The starting design is a nanobody (VHH) of 121 residues, and its target is a DUF4402 domain-containing protein, possibly a single domain of the full protein. The nanobody sets all three CDR loops against a surface made largely of strands, with helical and loop segments alongside. Every structure here is predicted, and every effect on binding is computed from those structures rather than measured.

Target sequence: MTPYLRTICLLLWLAACGGSGGGGGGIDPRLTRLDIYEAQKLRVLGDPGAGVMGMDMTADDSVPTTGALSLAGFATLRIEIGTDPLVLFGDADLQIDFDTSAAQGAVTNVFGARAGADIADYGGVIDLQSTAVGQDMPLTYAGELSGAGQTLGFAGVMTGVLLGNPVSAFAGGDLEAQVDHDGTIRDGTVVIALEAVSP

Starting nanobody: EVQLVESGGGLVQAGGFLRLSCELRGSYYFIPPVAWFRQAPGKEREFVAGMRRSTYYAEFVKGRFTISRDNAKSTVYLQMSSLKPEDTAIYFCARSDRSGDVRLEENLDYWGRGTQVTVSS

Numbering runs sequentially along each chain, with no antibody scheme. In CDR1, Y29 hydrogen bonds to the backbone of target V44 and M55 while resting against L45, M57 and L163. The binder's F30 lies over target A171, G172, G173 and L175, and its P33 meets that same leucine. In CDR2, R52 forms a salt bridge with target D187, and R53 hydrogen bonds with target E176.

In CDR3, R98 sits beside target R78, S99 hydrogen bonds to target E80 and T189, and Y110 bonds to the backbone of target G49. Framework residue V2 touches target P48. Each trial makes replacements in the best nanobody so far, called the parent.

## Trial 1: Three positions in CDR3

What does R98->K + G100->T + E106->R do? Predicted affinity falls sharply, and the nanobody has no reliable placement on the target. Lysine keeps the positive charge that R98 holds near target R78. Threonine adds a branched side chain where G100 only grazes target E80, and the charge reversal at 106 affects a residue with no steady contact. Crowding at 100 is plausible, but the three effects cannot be separated.

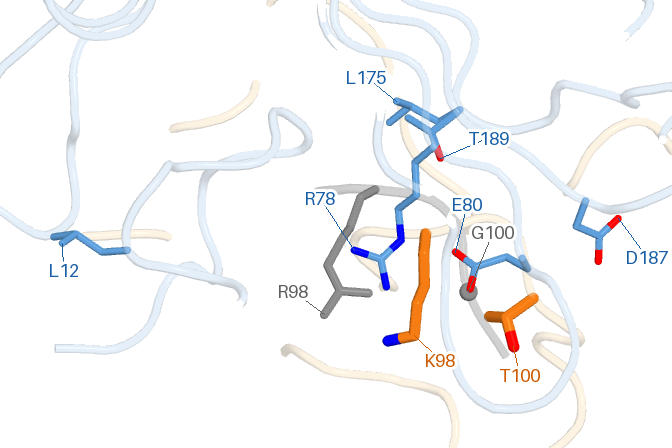
R98->K and G100->T near target R78, E80 and T189, with old side chains in gray, new ones in orange and target residues in blue. Throughout, dashed lines are the polar contacts of just the one model drawn; the text goes by what most predictions agree on, which may be fewer bonds.

## Trial 2: Around the rim

How does Y28->T + R103->E + N107->S fare? It brings a large fall in predicted affinity and leaves the binding mode uncertain. In the parent, Y28 just brushes target M57, while R103 and N107 have no consistent partner on the target. The contacts do not explain this loss.

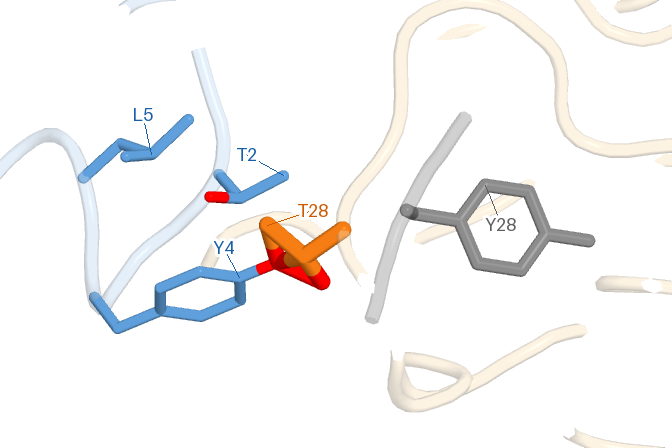
Y28->T, shown with target T2, Y4 and L5.

## Trial 3: One hydroxyl group

What happens with Y29->F alone? Predicted affinity falls steeply, with no dependable model of the complex. Phenylalanine keeps the ring that lies against target L45, M57 and L163, but lacks the hydroxyl that can bond to the backbone of V44 and M55. Since nothing else changes, those hydrogen bonds probably help fix CDR1 in place in a way that nonpolar packing alone cannot.

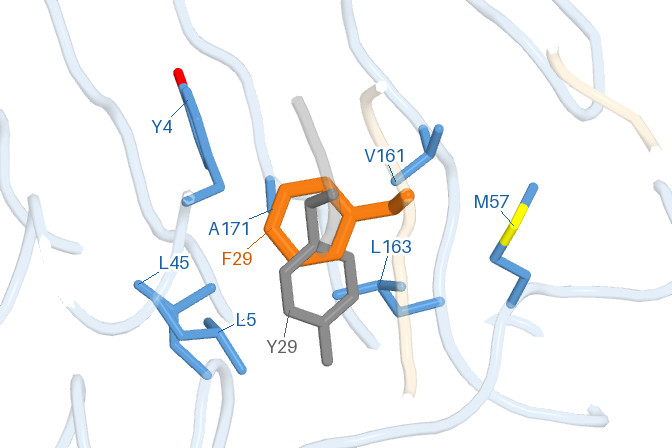
Y29->F among target L45, M57, V161 and L163.

## Trial 4: Two rings and an arginine

What follows from F30->L + R98->Q + Y110->F? Predicted affinity falls far below the parent's, and the pose is unresolved. Leucine gives up the flat ring that covers target G172 and G173. Glutamine removes the charge beside target R78, and phenylalanine at 110 has no hydroxyl to offer the backbone of target G49. Either aromatic replacement could outweigh any relief of repulsion.

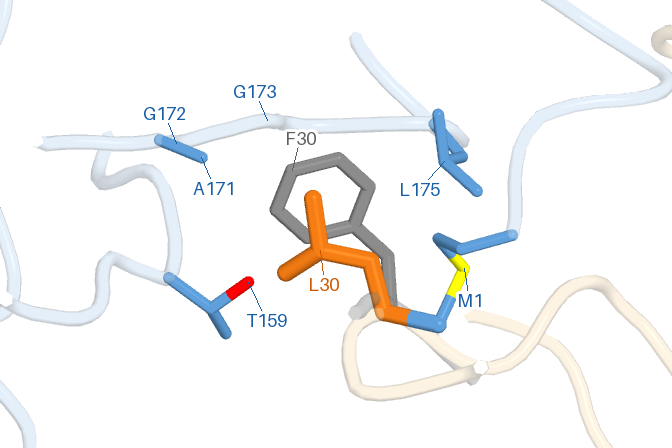
F30->L beside target A171, G172, G173 and L175.

## Trial 5: Two serines and a phenylalanine

Where does R98->S + L104->F + D109->S lead? Predicted affinity rises, and this design becomes the parent. S98 still touches target R78, but no longer brings a like charge to it. Next door, the binder's S99 gains a hydrogen bond to the backbone of target G188, while its R52 loses one to the backbone of target L175.

Positions 104 and 109 make no steady contact before or after, so reduced repulsion at 98 is the most direct reading. That remains an inference: three replacements arrive together, and removing the same charge in trial 4 does not rescue that combination.

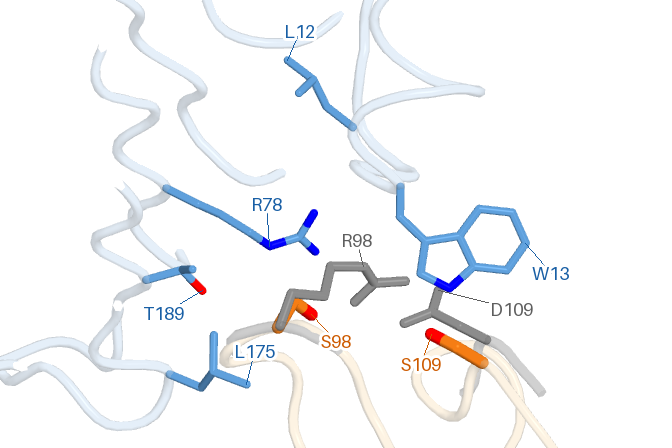
R98->S and D109->S with target W13, R78, L175 and T189.

## Trial 6: Across CDR1 and CDR2

How does the new parent respond to Y28->V + Y29->N + R53->N? Its predicted affinity falls a long way, and no convincing complex emerges. Asparagine at 29 is polar, but probably too short to reach the backbone of target V44 and M55, and it has no ring for L45 and L163. Shortening the binder's R53 may also disturb its hold on target E176. Y28 has little direct contact to lose.

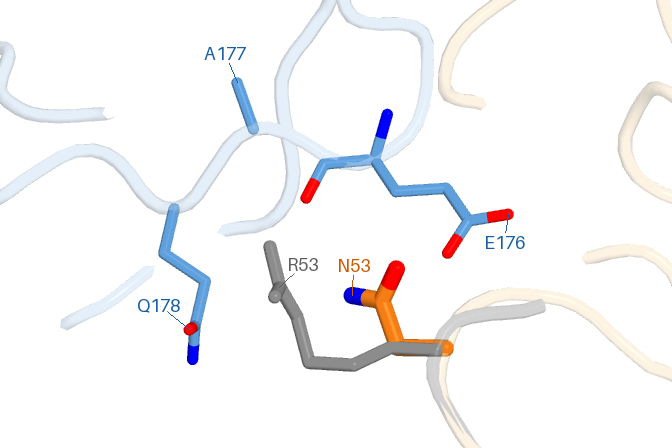
R53->N, laid onto the parent's pose, near target E176, A177 and Q178.

## Trial 7: One change in each loop

What comes of F30->G + R52->Y + Y110->W? There is a steep fall in predicted affinity, with no trustworthy pose. The parent's F30 now spans target T159, A171, G172, G173, L175 and V191, and glycine leaves no side chain to cover them. Tyrosine at 52 cannot form the salt bridge to target D187, and tryptophan reshapes the contact at target G49. Any of these could contribute.

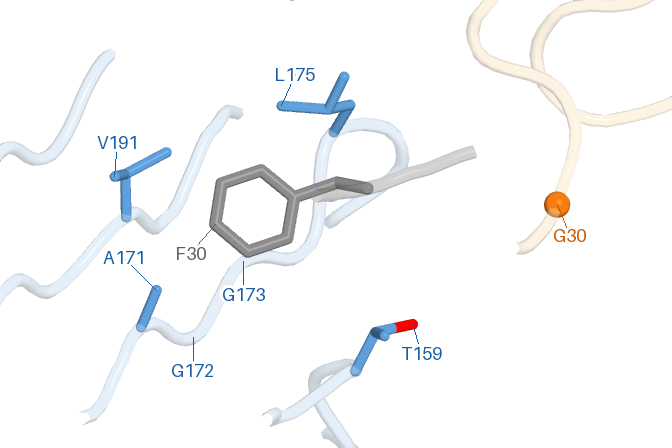
F30->G, overlaid on the parent's pose, with target T159, G172, G173, L175 and V191.

## Trial 8: Three charged residues

What is the effect of I31->K + S98->R + S109->D? Predicted affinity falls heavily, and the nanobody's position becomes uncertain. Arginine restores the positive charge next to target R78, and lysine adds one where I31 lightly touches the nonpolar target L175. The starting design docks with both R98 and D109, which casts some suspicion on K31, though it is not tested alone.

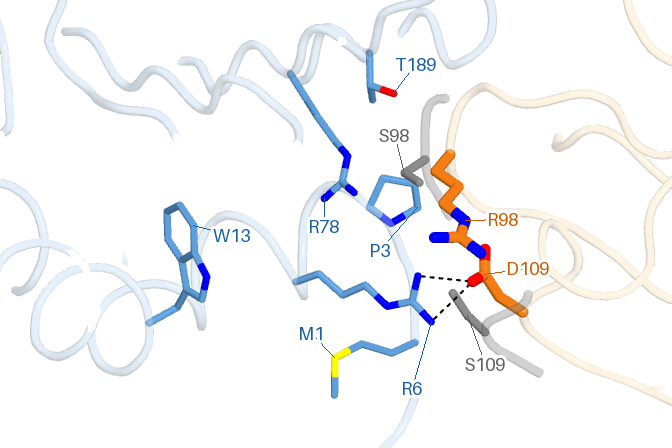
S98->R and S109->D with target R6, W13, R78 and T189.

## Trial 9: Proline and glycine

How does I31->F + P33->G + G100->K turn out? Predicted affinity falls sharply, leaving no clear binding mode. Glycine at 33 removes a contact with target L175 along with proline's restraint on the loop, while phenylalanine adds bulk at 31. In this parent, the backbone of G100 hydrogen bonds to target E80. A lysine there might seem a match for the acidic partner, but no benefit shows in this combination.

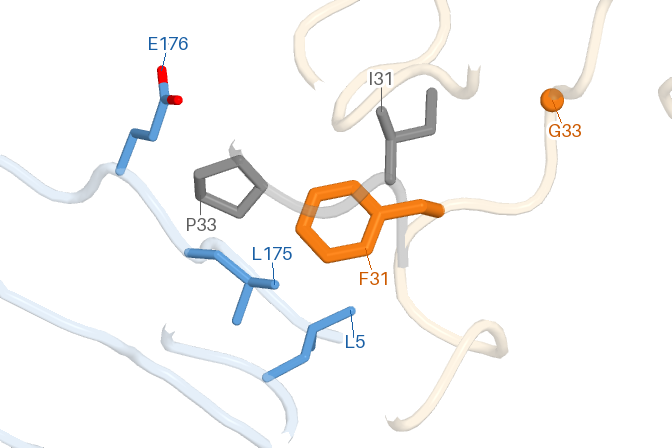
I31->F and P33->G near target L175 and E176.

## Trial 10: Tyrosine at 100

What does G100->Y do by itself? The fall in predicted affinity is large, and the complex cannot be modelled with confidence. Glycine bonds to target E80 through its backbone, which requires a close approach. A bulky ring may block that approach or bend the loop that also carries S99.

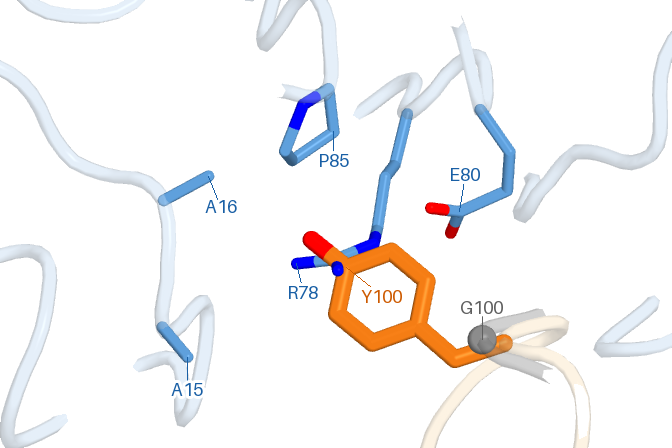
G100->Y, placed on the parent's pose, near target R78, E80 and P85.

## Trial 11: Redistributing aromatics

What about F30->T + D97->F + S99->Y? Predicted affinity falls by a wide margin, with no settled pose. The parent's S99 hydrogen bonds to target E80 and T189 and to the backbone of G188 and T189. Tyrosine also has a hydroxyl, but holds it much farther out, probably beyond that network. Threonine at 30 offers less surface to the target's strands, and phenylalanine at 97 replaces a residue that only skims target L175.

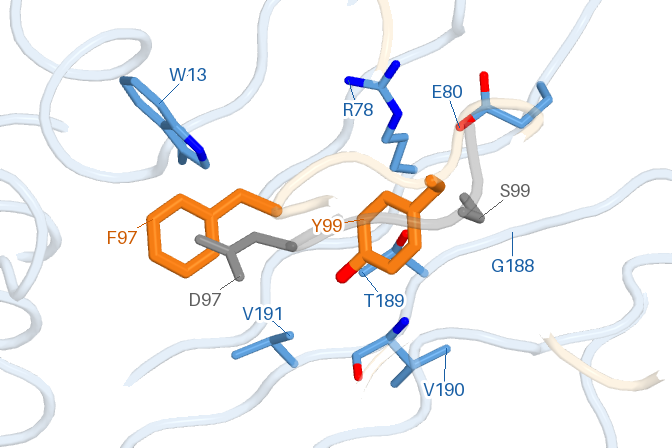
S99->Y and D97->F, superimposed on the parent's pose, with target R78, E80, G188 and T189.

## Trial 12: Leucine, valine and asparagine

Which way does I31->L + R52->V + S109->N move the design? Predicted affinity falls greatly, and the docking is unreliable. The parent's I31 makes only glancing contact and S109 has no steady partner, whereas R52 lies against target E176 and pairs with D187. Valine has neither the reach nor the charge for that role, making it the likeliest cause of the three.

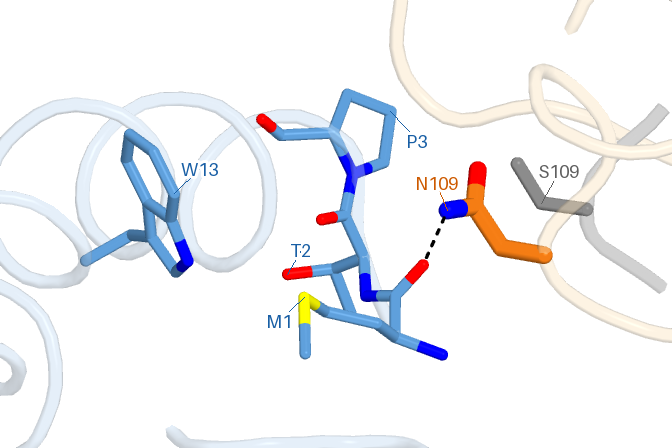
S109->N, shown with target M1, T2, P3 and W13.

## Trial 13: Shifting the tyrosine

What results from Y29->P + F30->Y + D97->S? Predicted affinity falls steeply, without a credible pose. Proline cannot supply Y29's bonds to target V44 and M55, and it constrains the loop's backbone. Tyrosine at 30 keeps the ring but brings a hydroxyl to a mostly nonpolar patch. D97 has little contact to give up, so the CDR1 replacements are the stronger suspects.

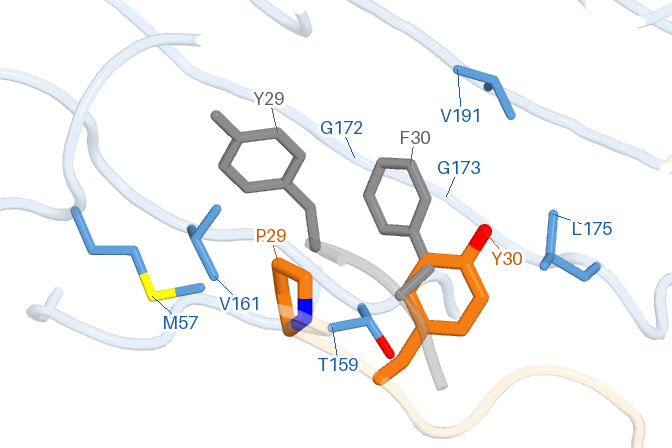
F30->Y and Y29->P, laid onto the parent's pose, with target M57, V161, G172, G173 and L175.

## Trial 14: A pair of tryptophans

How does Y29->W + F30->W + D97->E compare with the parent? Predicted affinity falls, though less drastically, and there is a pose to inspect. W29 touches target V161 but loses the hydrogen bonds to V44 and M55 and the packing against L45 and L163. The binder's W30 keeps target T159, G172, G173 and L175 but loses A171 and V191. E97, like the aspartate before it, only brushes target L175.

Elsewhere, R52 regains its bond to the backbone of target L175, and S99 loses its packing against target T189. The larger rings reach fewer partners, which suggests that shape matters more than size in CDR1.

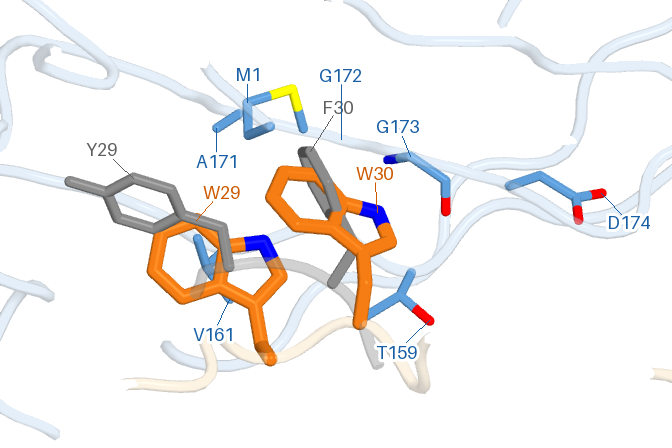
F30->W and Y29->W against target T159, V161, A171, G172 and G173.

## Trial 15: Positions 28, 52 and 99

What happens under Y28->K + R52->G + S99->N? Predicted affinity falls sharply, and the placement is in doubt. Glycine eliminates the side chain that pairs with target D187. Asparagine can hydrogen bond, but its amide may not fit where serine meets target E80, G188 and T189. The part played by the peripheral lysine is unknown.

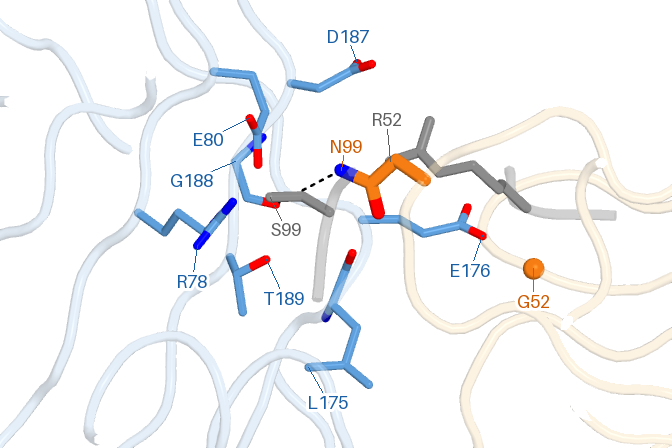
S99->N and R52->G near target E80, E176, D187 and T189.

## Trial 16: Glutamate at 99

What does the single replacement S99->E bring? A large fall in predicted affinity follows, and no pose is well supported. A longer, negative side chain takes the place of a serine lying against two acidic target residues, E80 and D187. Repulsion and crowding are both plausible. The neutral tyrosine and asparagine also appear in losing combinations, so charge may be only part of the reason.

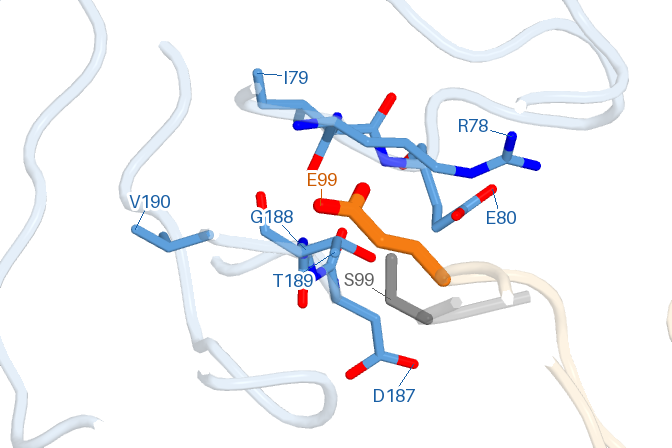
S99->E, overlaid on the parent's pose, among target E80, D187, G188 and T189.

## Trial 17: Lysine, alanine and aspartate

How does R52->K + S98->A + S99->D perform? Predicted affinity falls far, again without a reliable complex. Lysine keeps the charge facing target D187 but loses arginine's forked bonding group, and alanine removes a hydroxyl near target R78. Aspartate at 99 repeats the negative charge of the previous trial on a shorter side chain, so it is a likely contributor.

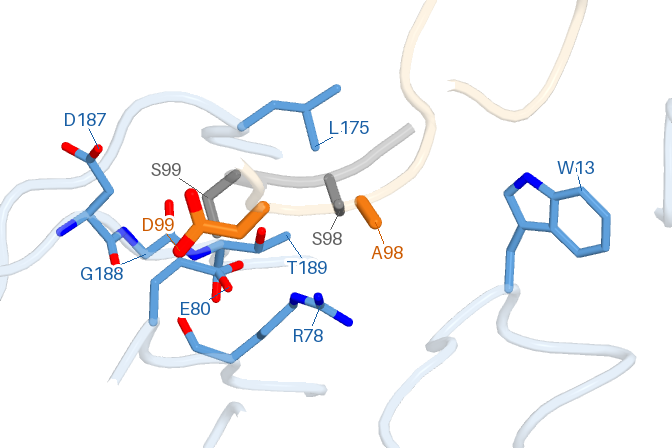
S99->D and S98->A, placed on the parent's pose, with target R78, E80, D187 and T189.

## Trial 18: Alanine at 100

What does G100->A do on its own? Predicted affinity rises, and the replacement is kept. A100 preserves the backbone hydrogen bond to target E80, while the binder's S98 stops touching target R78. No new contact accounts for the gain. Alanine is less flexible than glycine and may steady the loop, while being small enough to fit where tyrosine, and perhaps threonine and lysine, cannot.

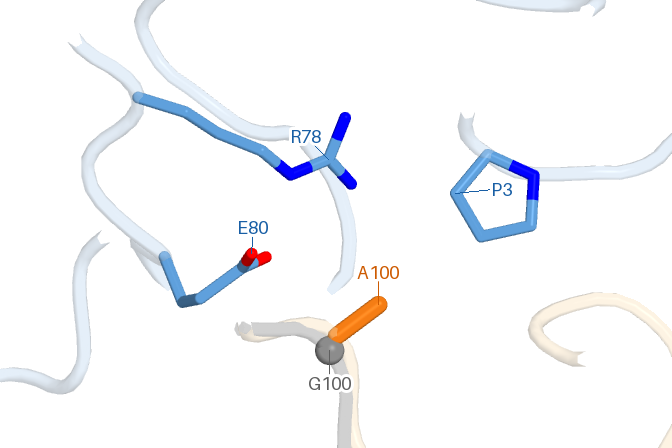
G100->A beside target R78 and E80.

## What the predictions favor

The best design is that of trial 18, carrying R98->S + G100->A + L104->F + D109->S, all in CDR3. Its predicted affinity is far above the starting design's, and its modelled interface is moderately confident.

Final nanobody: EVQLVESGGGLVQAGGFLRLSCELRGSYYFIPPVAWFRQAPGKEREFVAGMRRSTYYAEFVKGRFTISRDNAKSTVYLQMSSLKPEDTAIYFCARSDSSADVRFEENLSYWGRGTQVTVSS

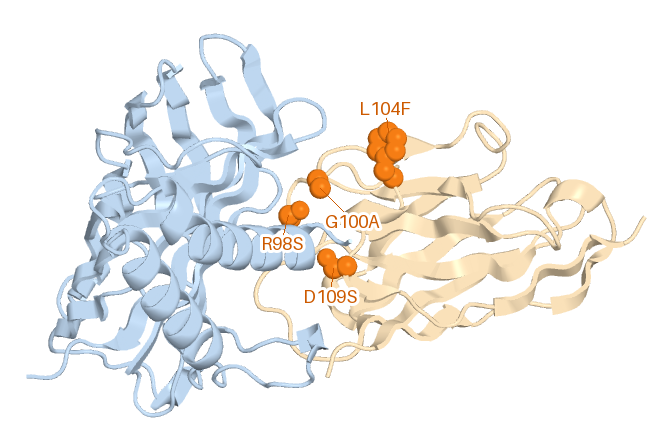
The whole final complex, with the target in pale blue, the binder in pale orange and the side chains that differ from the start as orange spheres.

The predictions favor two distinct aromatics in CDR1. Position 29 calls for tyrosine, with its ring against target L45 and L163 and its hydroxyl reaching the backbone of V44 and M55. Position 30 appears to suit phenylalanine, whose flat face can cover the surface left open by target G172 and G173, although it is only ever replaced alongside other residues.

In CDR3, the preference is for small side chains: serine at 99 to bond with target E80, G188 and T189, alanine at 100, and probably an uncharged serine at 98 near target R78. Around these, the binder keeps R52 paired with target D187, R53 bonded to target E176, P33 on target L175, and V2 and Y110 at the target's P48 and G49 segment. None of these supporting contacts is tested in isolation, and F104 and S109 have no demonstrated role.

The replacements to avoid, by these predictions, are those that remove the hydroxyl at 29, put an acidic or larger residue at 99, or add much bulk at 100. With less certainty, the same goes for enlarging the CDR1 rings, giving up the arginine at 52, and placing a positive charge beside target R78.